Target, a WxL domain-containing protein: MSLTGLTSDFTLTGVPGATASEPDAVAFTVETNNLAGYSVTVQAATATLVADTAGNTDSIPIGALRVSNSADVLTPVSNAATVLVHTQGTRSAEGGDDLTNDYSVAIPFVNSDTYSVTLNYIAATL

Starting minibinder: STRIVLRRVKDKNGKWVEKPITLAQENPTVKLKVPVYPEPAIQLLEDKIKAGEKLTAQQRRFLARKKAELAELRKKEKQQ

The predicted pose of the binder on its target:
Amino acid sequence: MSLTGLTSDFTLTGVPGATASEPDAVAFTVETNNLAGYSVTVQAATATLVADTAGNTDSIPIGALRVSNSADVLTPVSNAATVLVHTQGTRSAEGGDDLTNDYSVAIPFVNSDTYSVTLNYIAATL
Amino acid sequence: STRIVLRRVKDKNGKWVEKPITLAQENPTVKLKVPVYPEPAIQLLEDKIKAGEKLTAQQRRFLARKKAELAELRKKEKQQ
């Protein structure tokens, strides 16, 4: 099994009170010949998007960040649990399945800054 | 990176067995850039108030902070 070509980072931009969106923000390829298929899950490394500037005490709750799930519904990302973003009961195509996830963030009223979080993408055989 | 782990799953007879699962993992970074100039956000909050919506505590603190900054700028302009 391989998980390849995954987007290393992406940026959302917006003002407080808006929702910033990026379709196909994360792209990746999964290849496996596992007869039972595979799944892809996402989990956040922290409970918040963390401010970059020293002295900025604002943070953004991780649930304001949403990812397209396996049903193409934007679902809050979580630190406490994974979000299923793809599942199939068959092996990948030869050369891999090319997949994408959409992201959005509801921007609360926080200081101007860059807020960041690391995600954990896991592809697993079923 | 790729690794193999054992996961407990139920077989066709309902018994728990350990199954080897192959995992592949990657760690992308998400960045949210909130601009240095929040004047559109002030207008958005004022519009919410006009519509009769309740502001959260965080929204009220932000608005108060930015109004205070504007008031200070106006004081400096008058001193010129």

Every structure and binding outcome described here is a computational prediction, not a measurement.

## Round 1

What does L32F, in the binder's second strand, do to the starting design?

Prediction: The variant is expected to be a far weaker binder, so the starting design remains the incumbent, the best so far. Binder L32 nestles against target L12, V105 and I107 while its backbone pairs with target Y115. With phenylalanine, the model finds no reliable placement for the binder, suggesting that the ring is too bulky for this hydrophobic site.

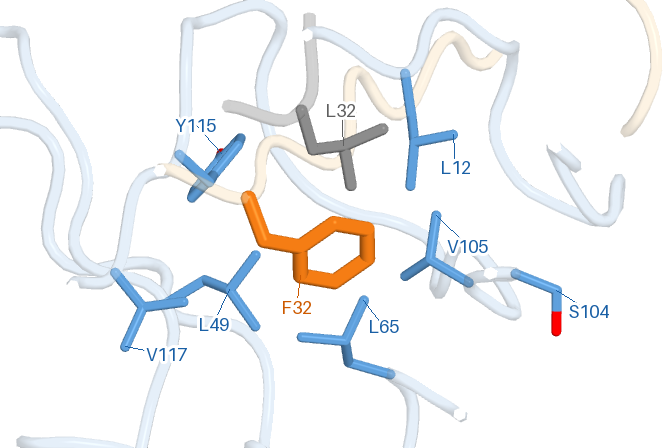
L32F on the incumbent's pose, with the old side chain gray, the new one orange and target residues, including L12, V105 and Y115, blue. Only one of the repeated predictions is pictured each time, with dashes for its possible hydrogen bonds; the description keeps to bonds found in a majority of the models.

## Round 2

How does L32F/Q59E, which also alters the second helix, fare?

Prediction: By the model, it is less likely to bind than the incumbent. Binder Q59 originally rests against target F109, but the variant has no dependable pose. The setback is smaller than with L32F alone, for reasons the contacts cannot show.

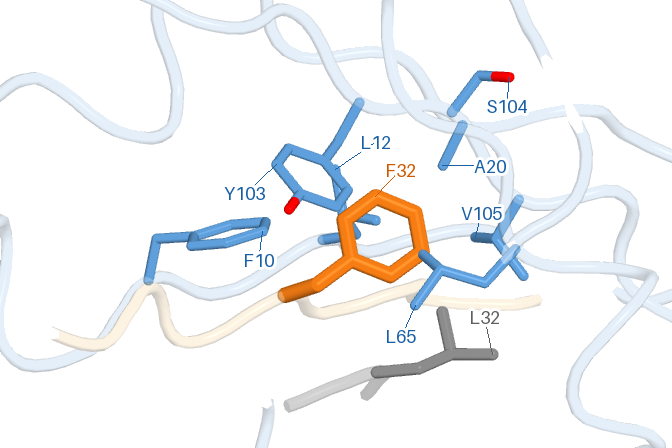
L32F on the incumbent's pose, among target F10, L12, L65 and V105.

## Round 3

What follows from I21S/V34N, both in the second strand?

Prediction: A much weaker binder is expected. Binder I21 only grazes target T125, whereas binder V34 sits against target P16, S112 and Y115. With both made polar, the model cannot settle on a complex. The better-embedded valine is the likelier loss, though neither change is tested alone.

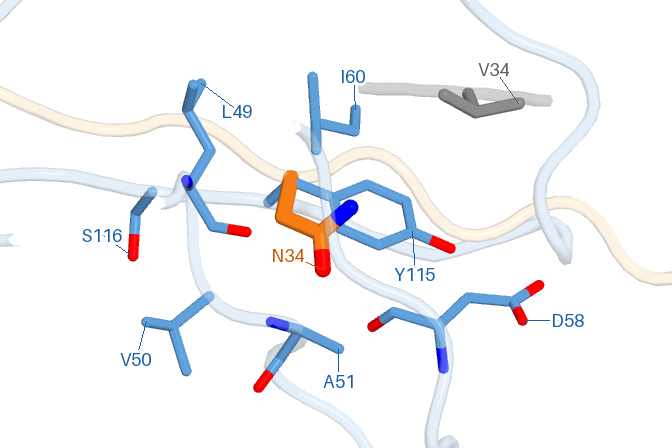
V34N on the incumbent's pose, near target L49, I60 and Y115.

## Round 4

What happens with K19W/F62Q, in the second strand and second helix?

Prediction: Binding becomes far less likely, by the model. In the incumbent, K19 hydrogen-bonds to the backbone of target L126, and F62 covers target F109 and V110. The variant cannot be placed with confidence, and either lost interaction could be responsible.

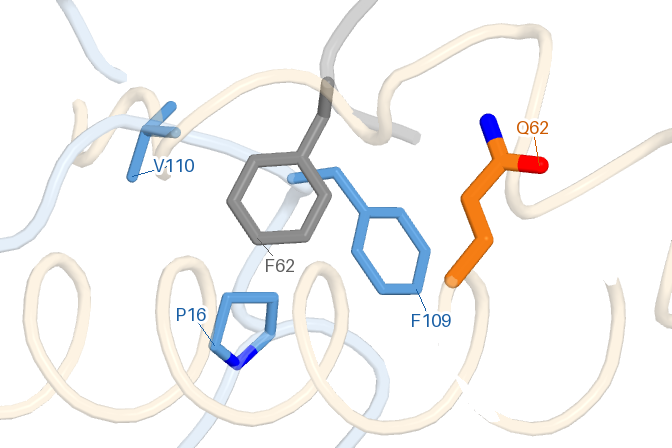
F62Q on the incumbent's pose, beside target P16, F109 and V110.

## Round 5

How does Q59I, in the second helix, compare?

Prediction: It is expected to bind about as well, and the incumbent stays. The glutamine leans on target F109, while isoleucine keeps no lasting contact with the target. Greater hydrophobicity alone seems to bring nothing here.

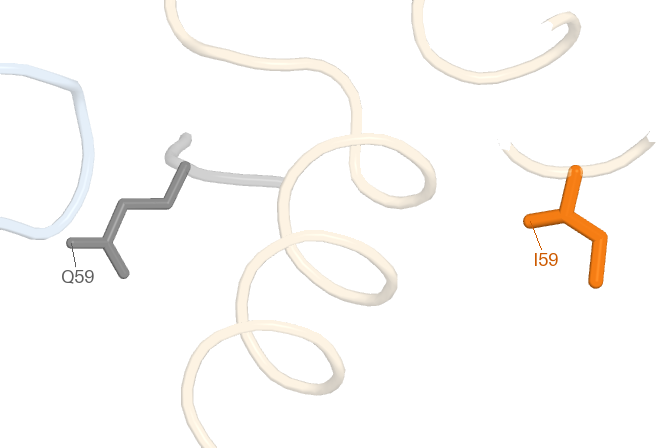
Q59I, with the old binder laid onto the new pose and no target residue close enough to draw.

## Round 6

What does P35E do at the end of the second strand?

Prediction: The modelled likelihood of binding hardly moves, and the change is not kept. Proline touches target V15. Glutamate instead lies against target T11 and T13, hydrogen-bonds to the latter, and pairs its backbone with target L12 and G14. These extra contacts yield no evident advantage.

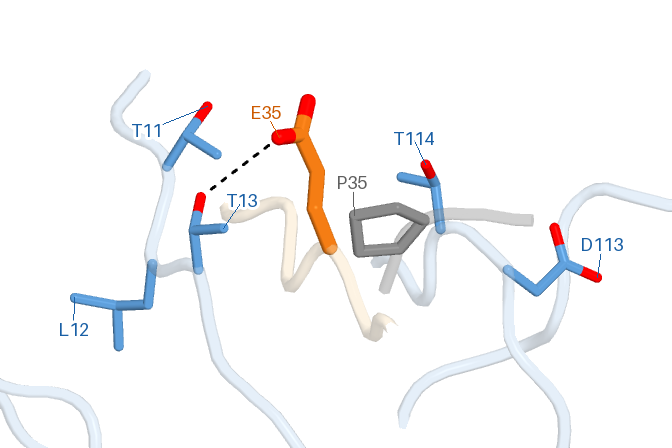
P35E near target T11, L12 and T13, with the old binder laid onto the new pose.

## Round 7

Where does L32S/Q59K leave the design?

Prediction: It is expected to be a weaker binder. No trustworthy pose emerges to replace the one in which binder L32 meets target L12, V105 and I107 and binder Q59 meets target F109. Serine is plausibly too small and polar for the leucine's site, although the lysine may contribute.

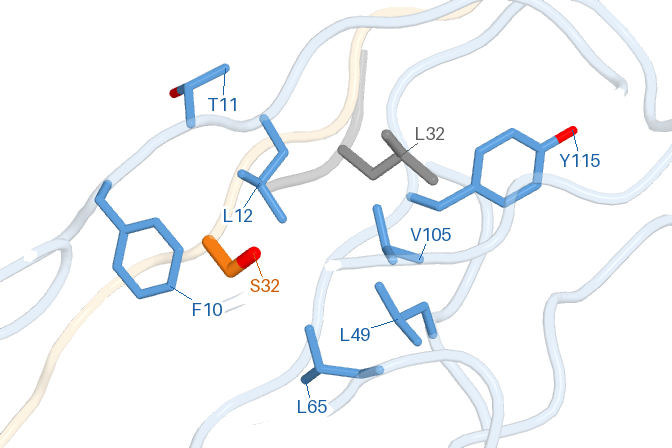
L32S on the incumbent's pose, among target L12, V105 and Y115.

## Round 8

What comes of P28I, midway along the second strand?

Prediction: This variant is expected to be a stronger binder and becomes the incumbent. Like proline, isoleucine contacts target L6, L119 and Y121 and pairs with the L119 backbone. Nearby, binder E26 gains a backbone hydrogen bond to target N120, and binder N27 settles against target T118. Isoleucine favors strands and has the backbone NH that proline lacks, so it probably steadies the pairing while filling the same hydrophobic site.

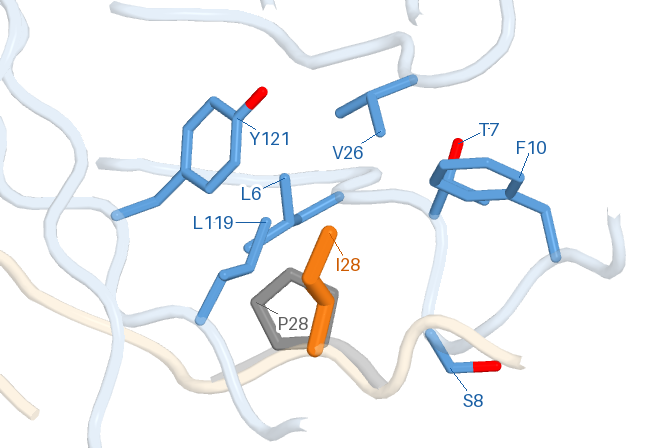
P28I among target L6, F10, L119 and Y121.

## Round 9

What is the effect of K15N, early in the second strand?

Prediction: Binding is about equally likely, by the model, so the incumbent stands. Neither residue engages the target consistently, and a lost contact between binder K33 and target T11 has no apparent cost.

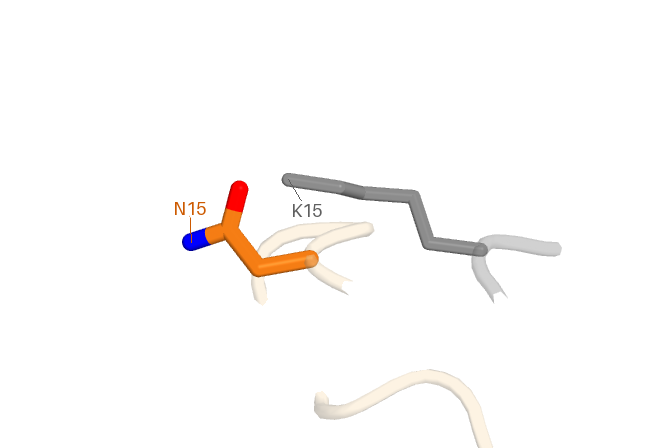
K15N, with the old binder laid onto the new pose and no target residue within drawing range.

## Round 10

How does the second-strand pair K15N/P35I fare?

Prediction: By the model, it is more likely to bind, and both changes pass into the incumbent. Binder N15 stays clear of the target, while position 35 trades proline's contact with target V15 for a backbone hydrogen bond with target G14. Neighboring contacts rearrange: some lapse, but binder L32, V34 and V36 gain target I60, I107 and P16, respectively.

Since K15N alone is neutral, P35I is the probable cause. P35E also bonded to target G14, without benefit, so the surrounding hydrophobic packing may matter more than that bond.

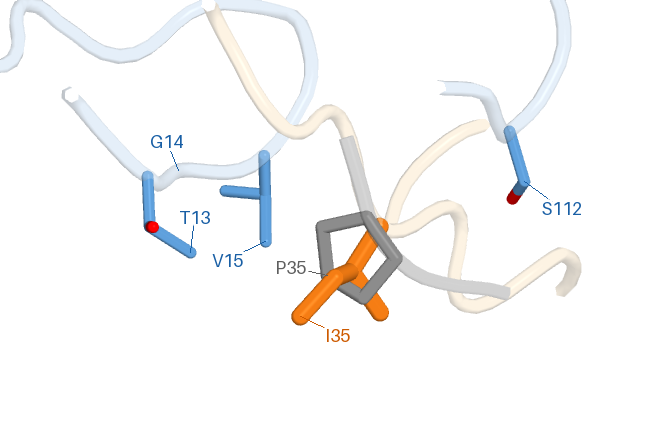
P35I beside target T13, G14, V15 and S112.

## Round 11

What does K33D/V36E do to the second strand and the loop after it?

Prediction: A weaker binder is expected. Binder D33 preserves the lysine's backbone pairing and adds a hydrogen bond to target T114. Binder V36, however, fits against target P16, N111 and S112, whereas glutamate only skims target V15 and S112. The binder's first helix also loses the contacts of L44 and L45 with target F109. A charge in this loop may unsettle the packing around it.

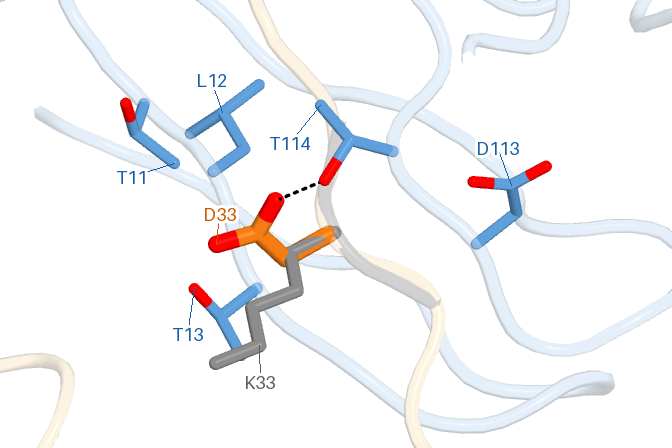
K33D with target T11, T13 and T114.

## Round 12

What happens with R65Y, in the second helix?

Prediction: Expected binding is essentially unchanged, and arginine stays. It forms a salt bridge with target D58 and a hydrogen bond with target N111, while tyrosine finds no stable partner. Those polar links apparently add little, perhaps because water competes for them.

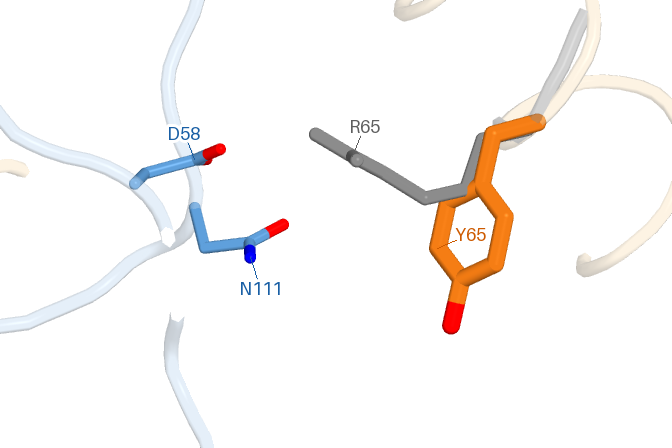
R65Y near target D58 and N111.

## Round 13

How does K31D/V36E, in the second strand and adjoining loop, compare?

Prediction: The model makes it less likely to bind. Binder D31 retains the lysine's contacts and adds a hydrogen bond to target S116. Binder E36 again gives up the valine's snug fit, and binder L44 and L45 again leave target F109. The repeated pattern points to V36E, though it is never tried alone.

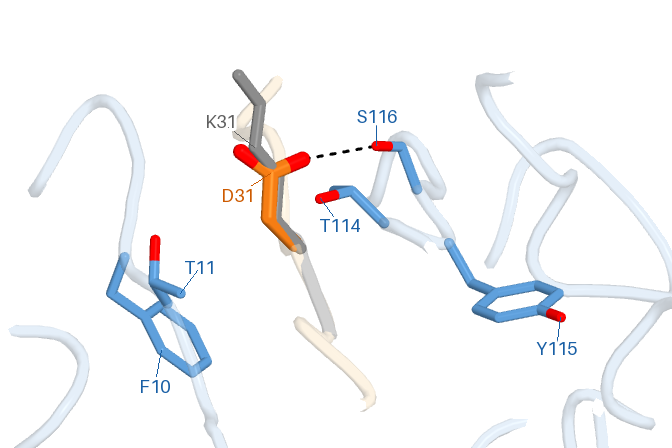
K31D with target F10, T11, T114 and S116.

## Round 14

What follows from E26F/F62L, in the second strand and second helix?

Prediction: This design is expected to be a far weaker binder. Binder E26 lies against target L3 and L6 and makes backbone hydrogen bonds with target N120 and Y121; phenylalanine keeps only the L3 contact. Binder L62, meanwhile, loses the aromatic ring's hold on target F109 and V110. Both regions suffer, so the blame cannot be divided.

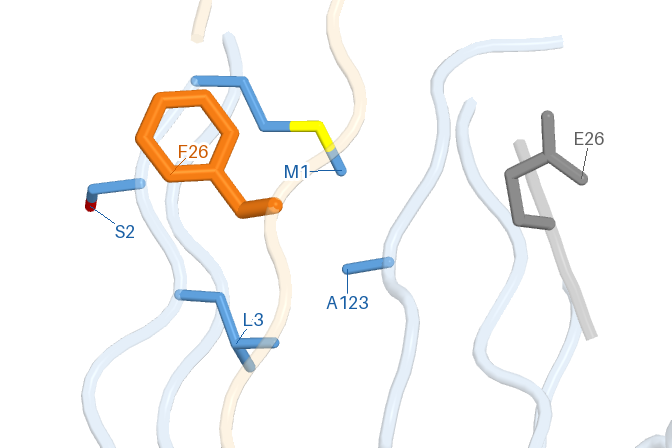
E26F near target M1, S2, L3 and A123, with the old binder laid onto the new pose.

## Round 15

Where does A24D/L32H, within the second strand, leave the design?

Prediction: It is much less likely to bind, by the model. Binder D24 keeps the alanine's pairing with target A123 and adds contacts with target S2 and L3. Binder H32 keeps most of the leucine's neighbors, but hydrogen-bonds to the backbone of target L12 instead of packing against it. The contacts hardly explain so large a drop; burying polar groups among hydrophobic residues may be the cost.

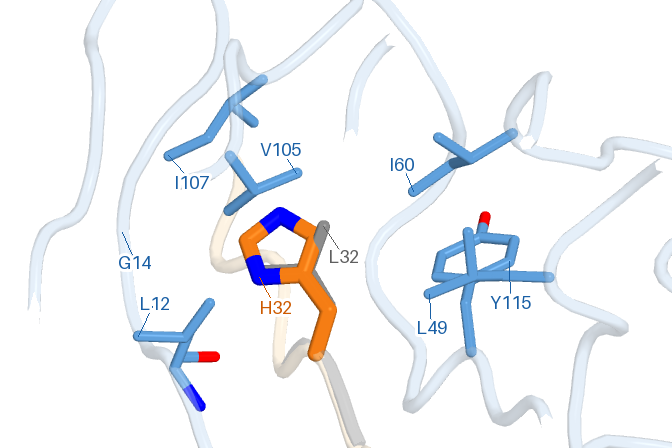
L32H among target L12, I60, V105 and I107.

## Round 16

What comes of E26R/I28Q, midway along the second strand?

Prediction: A far weaker binder is expected. Binder R26 loses the glutamate's contacts, and the pose shifts so that binder Q28 pairs with target Y121 instead of L119. Binder N27 also parts from target T118 and N120. The strand appears to slip out of register, possibly for want of a hydrophobic anchor at position 28, though the arginine may share responsibility.

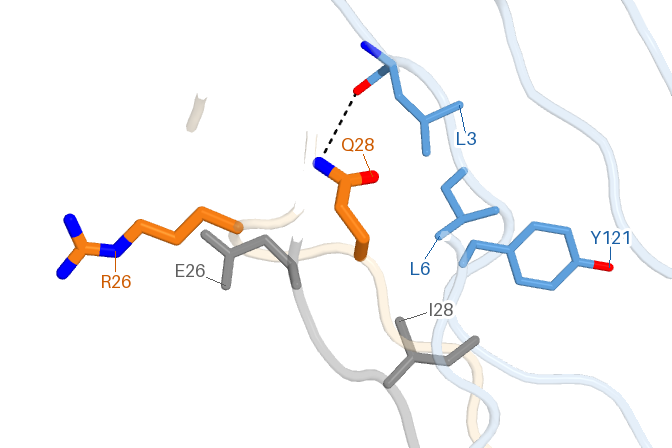
E26R/I28Q near target L3, L6 and Y121, with the old binder laid onto the new pose.

## Round 17

What is the effect of N27H/V36N, in the second strand and adjoining loop?

Prediction: Binding is less likely, by the model. Binder H27 still touches target T118 but loses the hydrogen bond to target N120, as do binder Q25 and E26. Binder N36 stays against target P16 and adds hydrogen bonds to target V110 and S112. The loss around target N120 may outweigh those gains, or the loop may simply prefer valine.

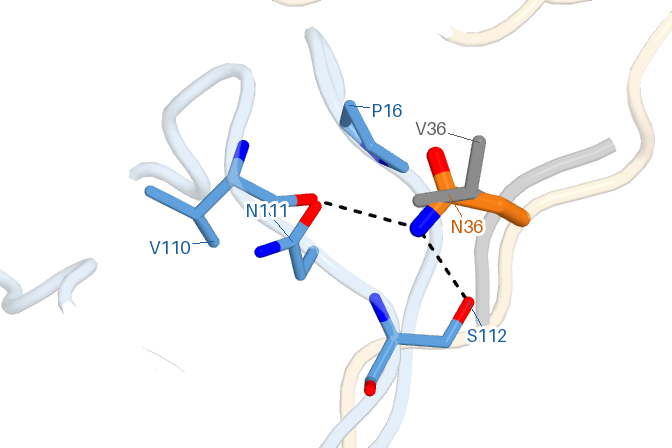
V36N with target P16, V110, N111 and S112.

## Round 18

How does Q59M/K78R, within the second helix, fare?

Prediction: It is expected to be a stronger binder and takes over as the incumbent. Binder Q59 by now only brushes target F109, whereas methionine packs against it, and binder F62 gains target P16. Neither residue at binder position 78 holds on to the target, which makes Q59M the likelier contributor without proving it. Methionine's long, flexible side chain may reach a ring that the shorter isoleucine missed.

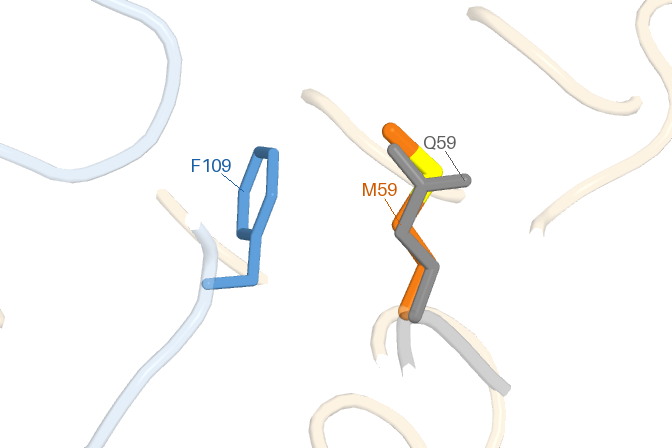
Q59M beside target F109.

## Round 19

What does T2I/I28P, with a change in each of the first two strands, do?

Prediction: By the model, the variant is far less likely to bind, and the incumbent stays. Binder position 2 scarcely meets target M1 either way. The pose shifts, with binder P28 leaving target L6 and L119 and pairing with target Y121. Round 8 supports suspecting the proline, although the starting design held its register with that residue.

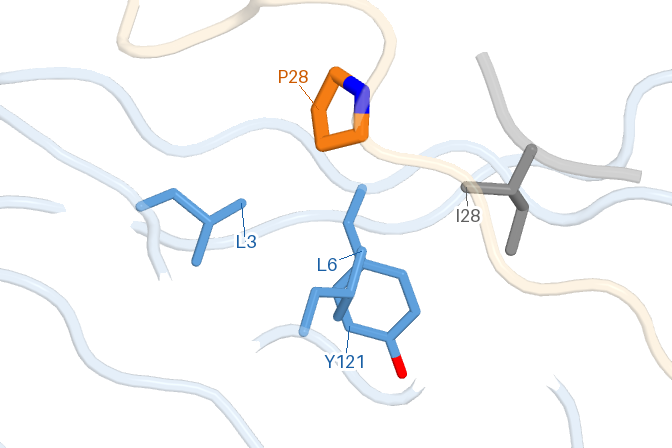
I28P near target L3, L6 and Y121, with the old binder laid onto the new pose.

## The resulting design

The best design comes from round 18. It carries K15N/P28I/P35I/Q59M/K78R, has a confidently predicted interface and is expected to be a far stronger binder than the start.

Final sequence: STRIVLRRVKDKNGNWVEKPITLAQENITVKLKVIVYPEPAIQLLEDKIKAGEKLTAQMRRFLARKKAELAELRKKERQQ

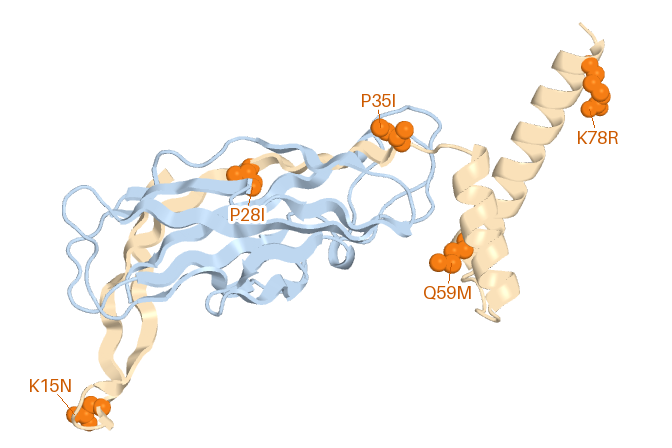
The whole final complex, with the target pale blue, the binder pale orange and side chains that differ from the start as orange spheres.

## What does this target want from a binder?

The predictions favor a long strand, binder positions 22 to 35, whose backbone pairs with target D113 to T125 on one side and target S8 to G14 on the other. Aliphatic side chains at binder I28, V30, L32 and V34 fill the hydrophobic sites along it. Isoleucine is preferred over proline at position 28 and probably at 35, and every variant replacing L32 with something aromatic or polar does worse. Binder E26 and N27, which hydrogen-bond to target N120, appear worth keeping.

Beyond the strand, the predictions favor valine at binder position 36 against target P16, and a hydrophobic cover of binder L44, L45, M59 and F62 around target F109. Binder positions 15 and 65 tolerate the changes tried.

Though much of the evidence comes from paired changes, the predictions argue against polar residues at binder positions 28, 32 and 34, glutamate at 36 and loss of the ring at 62. Added hydrogen bonds do not appear to repay lost hydrophobic packing.